User: The target is a BlaI/MecI/CopY family transcriptional regulator from a Planctomycetaceae bacterium.

Target sequence: MADSNAEMEVRLGDGELELLEVLWSRGPVTINEAQSGLGRELGYTTVQTRLERLVAKGVAAKSQTRPARYSAAISEAEVSRQDLTTLVRRVTRGDVVPLIAHLVNDRPLTQDELRQIRQLLSDAEARSGGNHDAE

Starting nanobody, numbered sequentially: QVQLQESGGGLVQPGGSLRLSCAASGFTFSSYDFRWYRQAPGEEREFVAFIGKSEDITNYADSVKGRFTISRDNGKNTLYLQMNSLKPEDTAVYFCVAMLPGGLSSWGQGTQVTVSS

Computed backbone of the complex, before any changes:
């Protein structure tokens, strides 16, 4: 069970995410191949600097070959999970109850939505059974 | 289902070397990326090294660059961490981690490395 302690917590700007998307779809790539994989023109040195920044952040990796080839070291799903976790922490300071209360009070929920939410809560309670046993 | 088991930890003097192994089962080993993490007492887990499906594609934490080498043997379904020039600050439980689809990960149980004179 890996939370923020074990995962690579990173903040990614739009330009960095754009390059990560190229790495997810086409990696391993050279700088030139990454440049060609973008949907817009961006200078070679800018692409190089951004790729090296991703490597320094631990979300990309590179080969020792010449030219170096770059791959993503973090998955798209992993980034999505981190973004959601960060949002929840910033909005609630780790307490999700006020966020949930706001969402369920924002509009009437359908019976199907209520059923699904109940199931999610039941599943979460089962996963946290150790917390009830932990003293 | 993915299972990972670390071995090779122990007590070593500063300047010494250890080689950690991580035996994997329950999946197609060659199709996955792997990481090593470590956790010292009272500290958060810390990234150590990454190796991609392409074995030549690696990354390391700055604190271990030049001293540690991650590698894999796809024929033996085993991940390795060669640790040289060990320092007391390398004392930790070391975990191997398989990077799974959906942004999930599978962790081993960890192996203790203690660097002390």
């Amino acid at each position: 069970m890996a939370d923020s302690n074990a995962e690579m917590e990173v903040r990614l700007g739009d330009g960095e995410l754009e390059l990560l998307e190229v790495l997810w779809s086409r990696g391993p790539v050279t700088i030139n191949e990454a440049q060609s994989g973008l949907g817009r023109e961006l200078g070679y040195t800018t692409v190089q600097t951004r790729l090296e920044r991703l490597v320094a952040k631990g979300v990309a990796a590179k080969s020792q070959t010449r030219p170096a080839r770059y791959s993503a070291a973090i998955s798209e799903a992993e980034v999505s999970r981190q973004d959601l976790t960060t949002l929840v922490r910033r909005v609630t300071r780790g307490d999700v109850v006020p966020l949930i209360a706001h969402l369920v009070n924002d509009r009437p929920l359908t019976q199907d939505e209520l059923r699904q939410i109940r199931q999610l809560l039941s599943d979460a309670e089962a996963r946290s059974g150790g917390n009830h046993d932990a003293e | 289902q993915v299972q990972l088991q670390e071995s090779g930890g122990g007590l070593v003097q500063p300047g010494g070397s250890l080689r950690l192994s991580c035996a994997a089962s329950g999946f197609t080993f060659s199709s996955y990326d792997f990481r090593w993490y470590r956790q010292a007492p009272g500290e958060e887990r810390e990234f150590v090294a990454f190796i991609g499906k392409s074995e030549d594609i690696t990354n390391y934490a700055d604190s271990v660059k030049g001293r540690f080498t991650i590698s894999r043997d796809n024929g033996k379904n085993t991940l390795y961490l060669q640790m040289n020039s060990l320092k007391p600050e390398d004392t930790a439980v070391y975990f191997c981690v398989a990077m799974l689809p959906g942004g999930l990960s599978s962790w081993g149980q960890g192996t203790q490395v203690t660097v002390s004179s």

Model: Every structure and outcome here is predicted rather than measured.

User: The first trial puts tyrosine in place of the binder's Phe50 and glycine in place of Ser54, both in CDR2. Phe50 rests against target Ala61 and Ala73, while Ser54 has no stable contact. Is that bad news for binding?

Model: Yes, predicted binding suffers badly, and no reliable pose emerges. A hydroxyl may suit those nonpolar alanines poorly, though either mutation could be responsible.

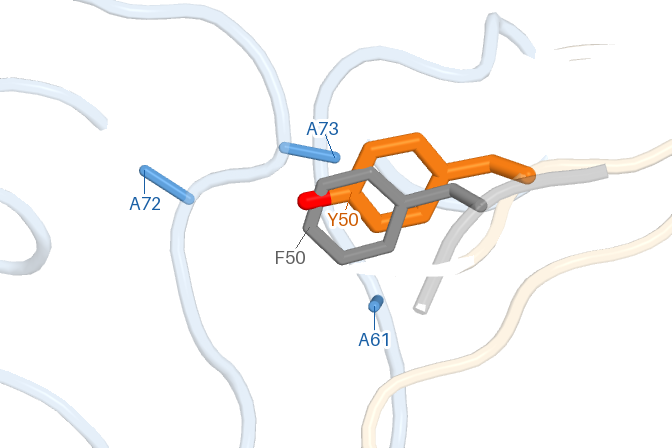
Tyrosine replacing Phe50 near Ala61 and Ala73, with the old side chain gray, the new orange and target residues blue. Throughout, dashed lines are the polar contacts of just the one model drawn; the description keeps to bonds found in a majority of the models.

User: Does phenylalanine in place of Ile57, with leucine in place of CDR3's Met99, hold the target more firmly? Ile57 touches target Pro28, Ala61, Lys62, Ser63 and Ser71; Met99 grazes target Glu78.

Model: Yes, more firmly in the prediction, so this becomes the incumbent. Phe57 trades Lys62 for target Arg69 and Tyr70, while Leu99 still only grazes Glu78. The broader ring plausibly covers this strand surface better, though neither mutation is isolated.

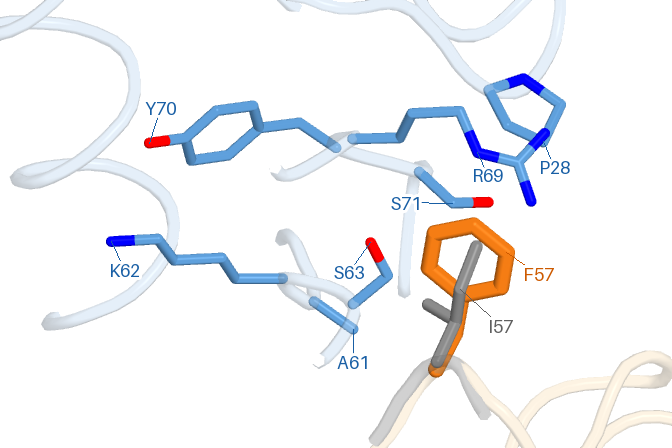
Phenylalanine replacing Ile57 among target Pro28, Ala61, Arg69 and Tyr70.

User: Threonine in place of Phe50, tryptophan in place of Asn59: good idea or bad? Asn59 hydrogen-bonds to the target backbone at Val55 and Ala60.

Model: Bad idea; computed binding drops sharply, with no credible pose. Threonine probably covers the alanines poorly, and tryptophan cannot mimic asparagine's small amide.

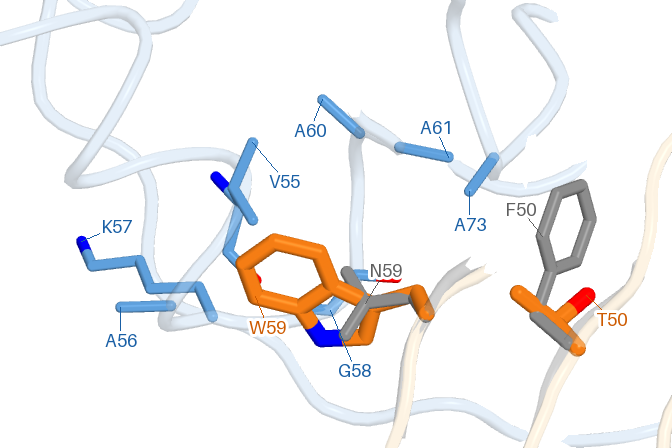
Thr50 and Trp59 overlaid on the earlier pose, near target Val55, Ala60 and Ala73.

User: Does binding suffer with proline in place of Phe50, on those alanines, and asparagine in place of Ser106, which has no lasting contact?

Model: Yes, severely in the model, and the placement is uncertain. Proline removes the aromatic ring and may distort the binder's strand.

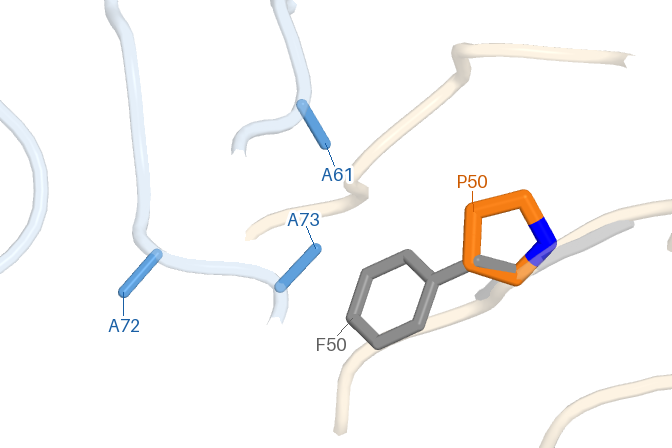
Pro50 overlaid on the earlier pose, near target Ala61 and Ala73.

User: CDR1's Arg35 touches target Met8, bonds to Ala73's backbone and salt-bridges Glu78. Binder Thr58 brushes target Ala61 and Lys62. Is the grip firmer with phenylalanine in place of Arg35 and glutamate in place of Thr58?

Model: No, it is predicted to be far weaker, with no dependable pose. Phenylalanine can make neither of arginine's polar bonds, a likely contributor.

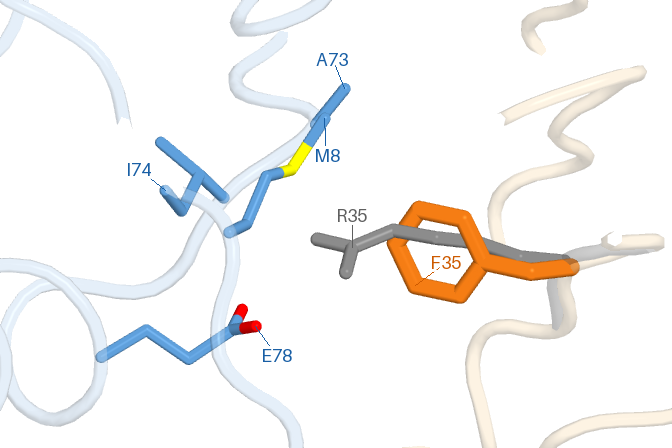
Phe35 overlaid on the earlier pose, near target Met8, Ala73 and Glu78.

User: Are glutamine in place of Phe57 and glutamate in place of Gly102 a good idea? Phe57 covers the target patch around Pro28, and Gly102 skims target Ala77 and Arg81.

Model: No, expected affinity plunges, and no pose is convincing. A flexible, polar glutamine may substitute poorly for the flat ring.

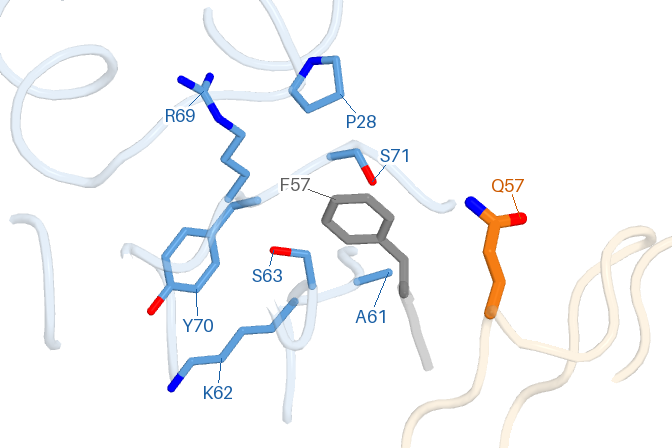
Glutamine replacing Phe57 near target Pro28, Ala61 and Tyr70.

User: Is glutamine in place of Gly102, with tyrosine in place of Gly103, bad news? Both glycines skim target Ala77 and Arg81, and Gly103 also Ser75 and Glu78.

Model: Yes, predicted binding suffers. Neither new residue holds a contact, so the bulk may keep CDR3 off the target's helix.

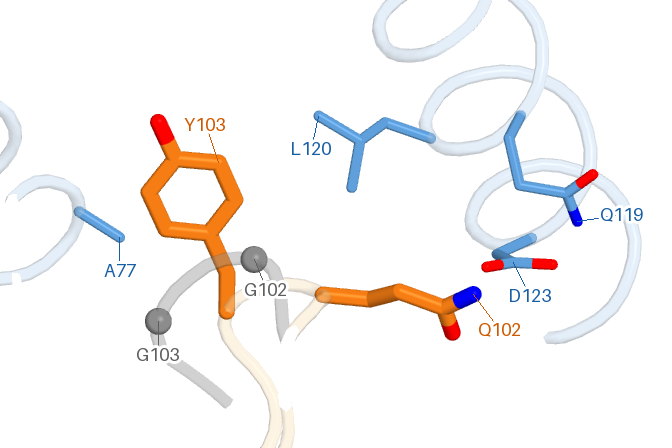
Gln102 and Tyr103 with the old binder overlaid, showing target Ala77, Gln119, Leu120 and Asp123.

User: Does isoleucine in place of Phe57, with tryptophan in place of Ser105, bind more firmly than the incumbent? Ser105 hydrogen-bonds to the target backbone at Ser4 and Ala6.

Model: No, far less firmly by prediction, without a trustworthy pose. The starting design docks with Ile57, so tryptophan crowding the target's N-terminus is a suspect.

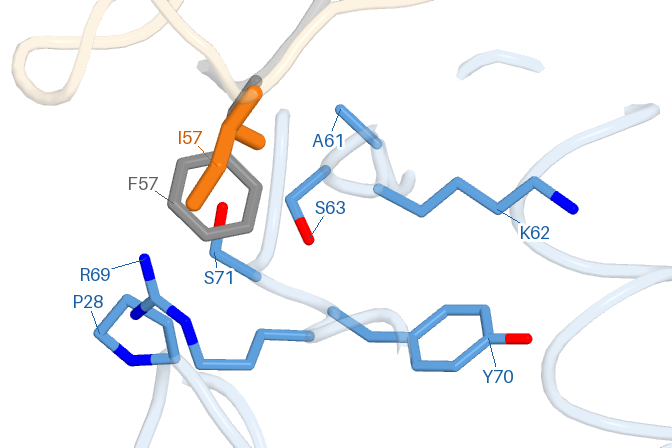
Isoleucine replacing Phe57 near target Pro28, Ala61 and Tyr70.

User: Serine in place of Thr58, alanine in place of Leu104: good or bad? Both touch lightly, Thr58 at target Ala61 and Lys62, Leu104 at target Ser4, Asn5 and Arg81.

Model: Bad; modelled binding falls steeply and the pose is unresolved. Such faint contacts don't explain the loss.

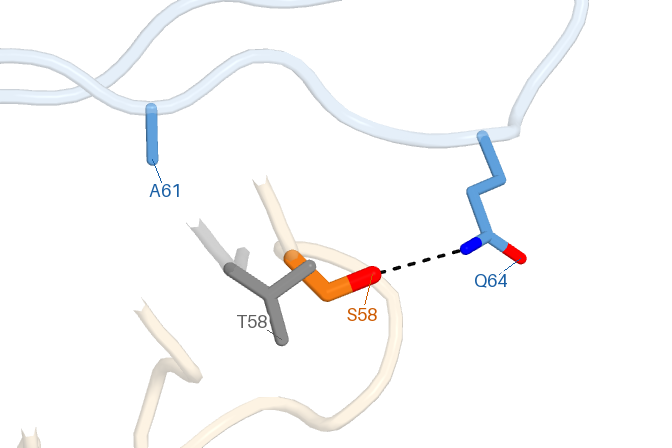
Serine replacing Thr58 near target Ala61 and Gln64.

User: Is it bad news to put arginine in place of Phe50 and histidine in place of Phe57, the rings flanking target Ala61?

Model: Yes, predicted binding suffers greatly, with no reliable docking. Both replacements are more polar, which probably suits this patch poorly.

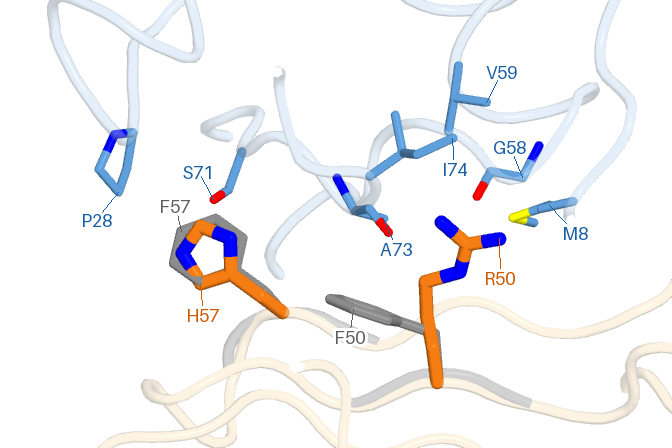
Arg50 and His57 overlaid on the earlier pose, near target Pro28, Ser71 and Ala73.

User: Is the hold firmer with valine in place of Thr58 and alanine in place of Gly103, both only lightly touching the target?

Model: No, the computed hold is much weaker. The pose shifts: Val58 brushes target Lys62 and Gln64, and Ala103's backbone bonds to target Ser75. Binder Asn59 loses both backbone partners and binder Glu44 nears target Glu9, like against like, which may outweigh the new bond.

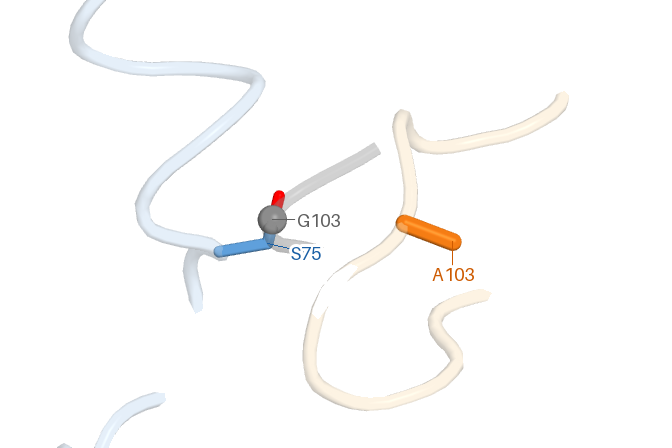
Ala103 beside target Ser75, with the old binder overlaid.

User: Glutamine in place of Gly103, by target Ser75, and arginine in place of Ser105, by the target's N-terminus: good idea or bad?

Model: Bad idea; expected binding drops heavily, leaving no clear pose. Long side chains may not fit where these small residues sit.

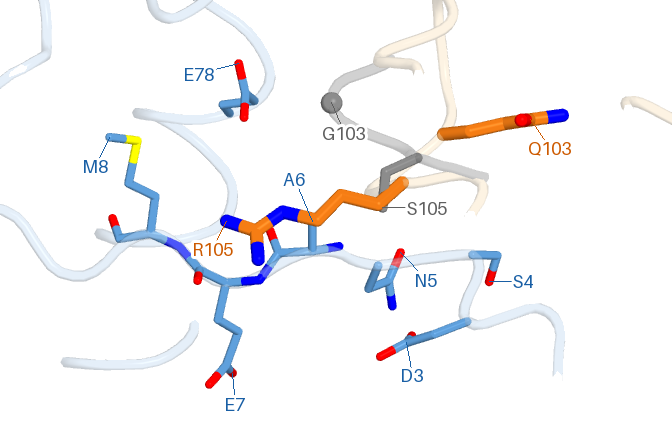
Gln103 and Arg105 overlaid on the earlier pose, near target Ser4, Ala6 and Glu78.

User: Does binding suffer with isoleucine in place of Phe57 and aspartate in place of Ser105, which meet target Pro28 and Ser4 respectively?

Model: Yes, greatly, the prediction says. The pose shifts, and Ile57 misses target Arg69, Tyr70 and Ser71. Asp105 bonds to target Ser75 but sits near negative Glu78, which loses its salt bridge to binder Arg35. Lost coverage and repulsion may both count.

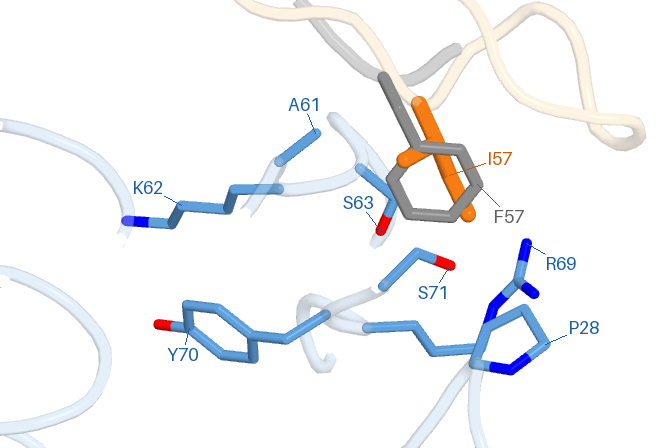
Isoleucine replacing Phe57 near target Pro28, Arg69, Tyr70 and Ser71.

User: Does isoleucine in place of Phe57, on that same patch, bind more firmly alongside arginine in place of Pro101, which has no regular contact?

Model: No, predicted binding is far weaker, and no pose stands out. Besides the missing ring, losing proline may loosen CDR3.

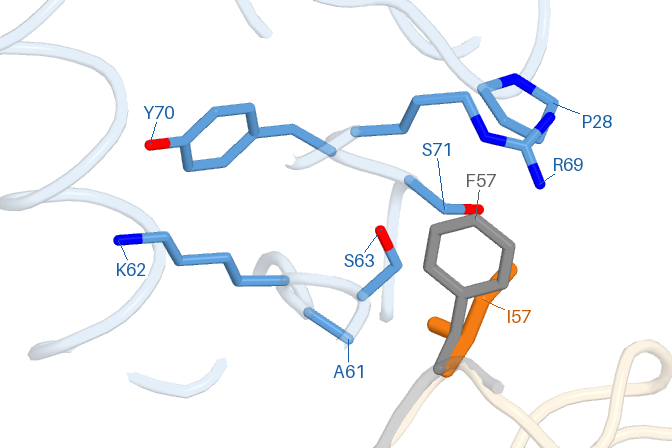
Ile57 overlaid on the earlier pose, near target Pro28, Ala61 and Tyr70.

User: Methionine in place of Leu99, which grazes target Glu78, and aspartate in place of backbone-bonding Ser105: good or bad?

Model: Bad; modelled binding drops. In a shifted pose, Met99 lies against target Ala73, Ile74 and Ser75. Asp105 again bonds to Ser75 near Glu78, and binder Arg35 loses its salt bridge. The uncompensated charge may cancel the extra packing.

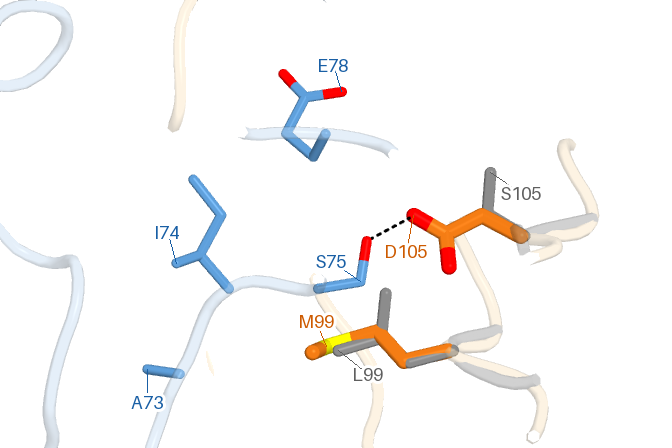
Met99 and Asp105 near target Ala73, Ser75 and Glu78, with the old binder overlaid.

User: Is valine in place of Asn59, with lysine in place of Leu99, bad news? Asn59 bonds to the target backbone, and Leu99 sits by target Glu78.

Model: Yes, computed binding suffers badly, although Lys99 salt-bridges target Glu7 and Glu78. Val59 touches target Gly58 and Ala61 but cannot make asparagine's hydrogen bonds, which may matter more.

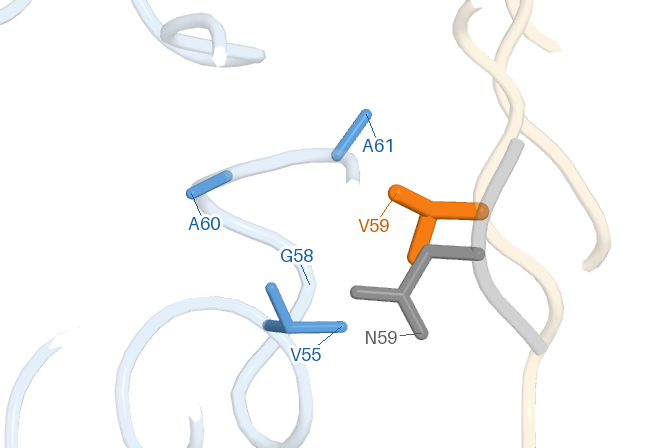
Valine replacing Asn59 near target Val55, Gly58, Ala60 and Ala61.

User: Is the target held more firmly with tyrosine in place of Phe57, by target Pro28, and threonine in place of Ser105, by target Ser4?

Model: No, much less firmly in the model, with no believable pose. An added hydroxyl or methyl might crowd its site, but the contacts don't settle it.

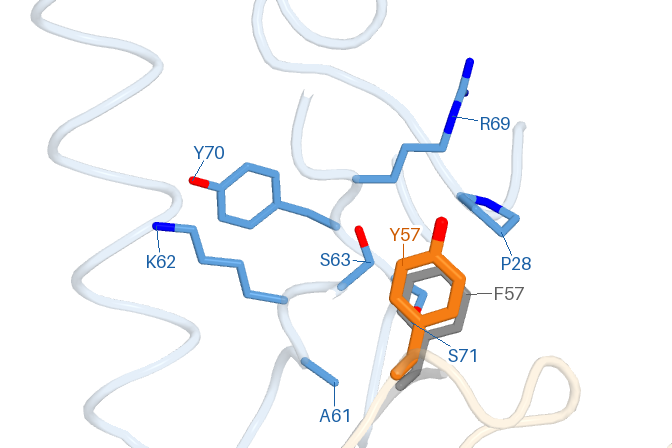
Tyrosine replacing Phe57 near target Pro28, Arg69 and Tyr70.

User: Glycine in place of Leu104, aspartate in place of Ser105: good idea or bad? Both sit by the target's N-terminus, and Leu104 also brushes target Arg81.

Model: Good idea; predicted affinity rises, making this the incumbent. The pose shifts, and Gly104 skims target Ser75 and Ala77. Asp105 bonds to Ser75 and, though still near Glu78, now salt-bridges Arg81. Binder Arg35 loses Glu78 but gains target Gly58's backbone. Glycine may let the loop position aspartate, which accompanies losses when Leu104 remains.

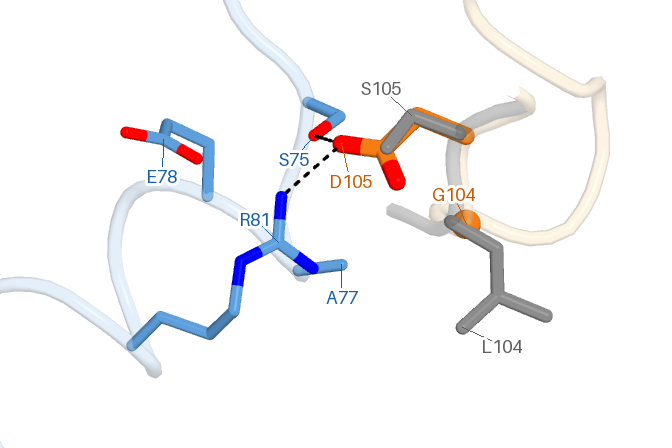
Gly104 and Asp105 near target Ser75, Ala77, Glu78 and Arg81, with the old binder overlaid.

User: Which design is best overall?

Model: This one, carrying Phe57, Leu99, Gly104 and Asp105: QVQLQESGGGLVQPGGSLRLSCAASGFTFSSYDFRWYRQAPGEEREFVAFIGKSEDFTNYADSVKGRFTISRDNGKNTLYLQMNSLKPEDTAVYFCVALLPGGGDSWGQGTQVTVSS

It is predicted to bind far better than the start, with moderate confidence in its interface.

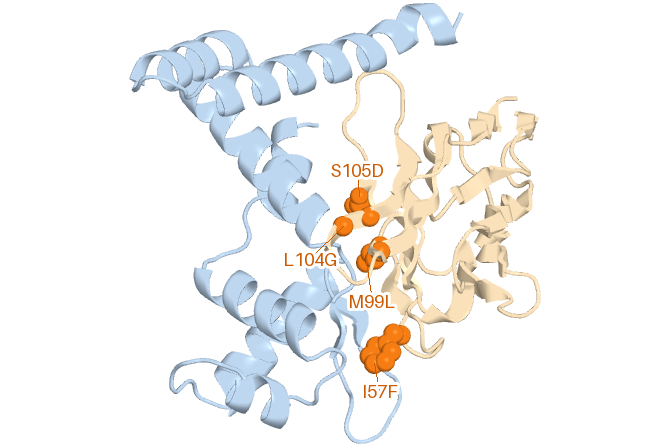
The final complex, target pale blue and binder pale orange, with changed side chains as orange spheres.

User: What does this target want from a binder?

Model: The predictions favor phenylalanine at binder positions 50 and 57, covering target Ala61, Ala73 and the patch around Pro28, with Leu99 against target Ala73 through Ser75. They favor Arg35 and Asn59 as hydrogen-bond donors to the target backbone. In CDR3, they favor glycines at 102 through 104 beside the target's helix, with Asp105 reaching target Ser75 and Arg81. The binder's framework adds salt bridges, Glu44 to target Arg89 and Arg45 to target Glu78.

They disfavor polar replacements for either phenylalanine, losing Arg35 or Asn59, bulk in the glycine stretch, and Asp105 without a positive partner. Because the mutations come in pairs, each single-position preference remains an inference.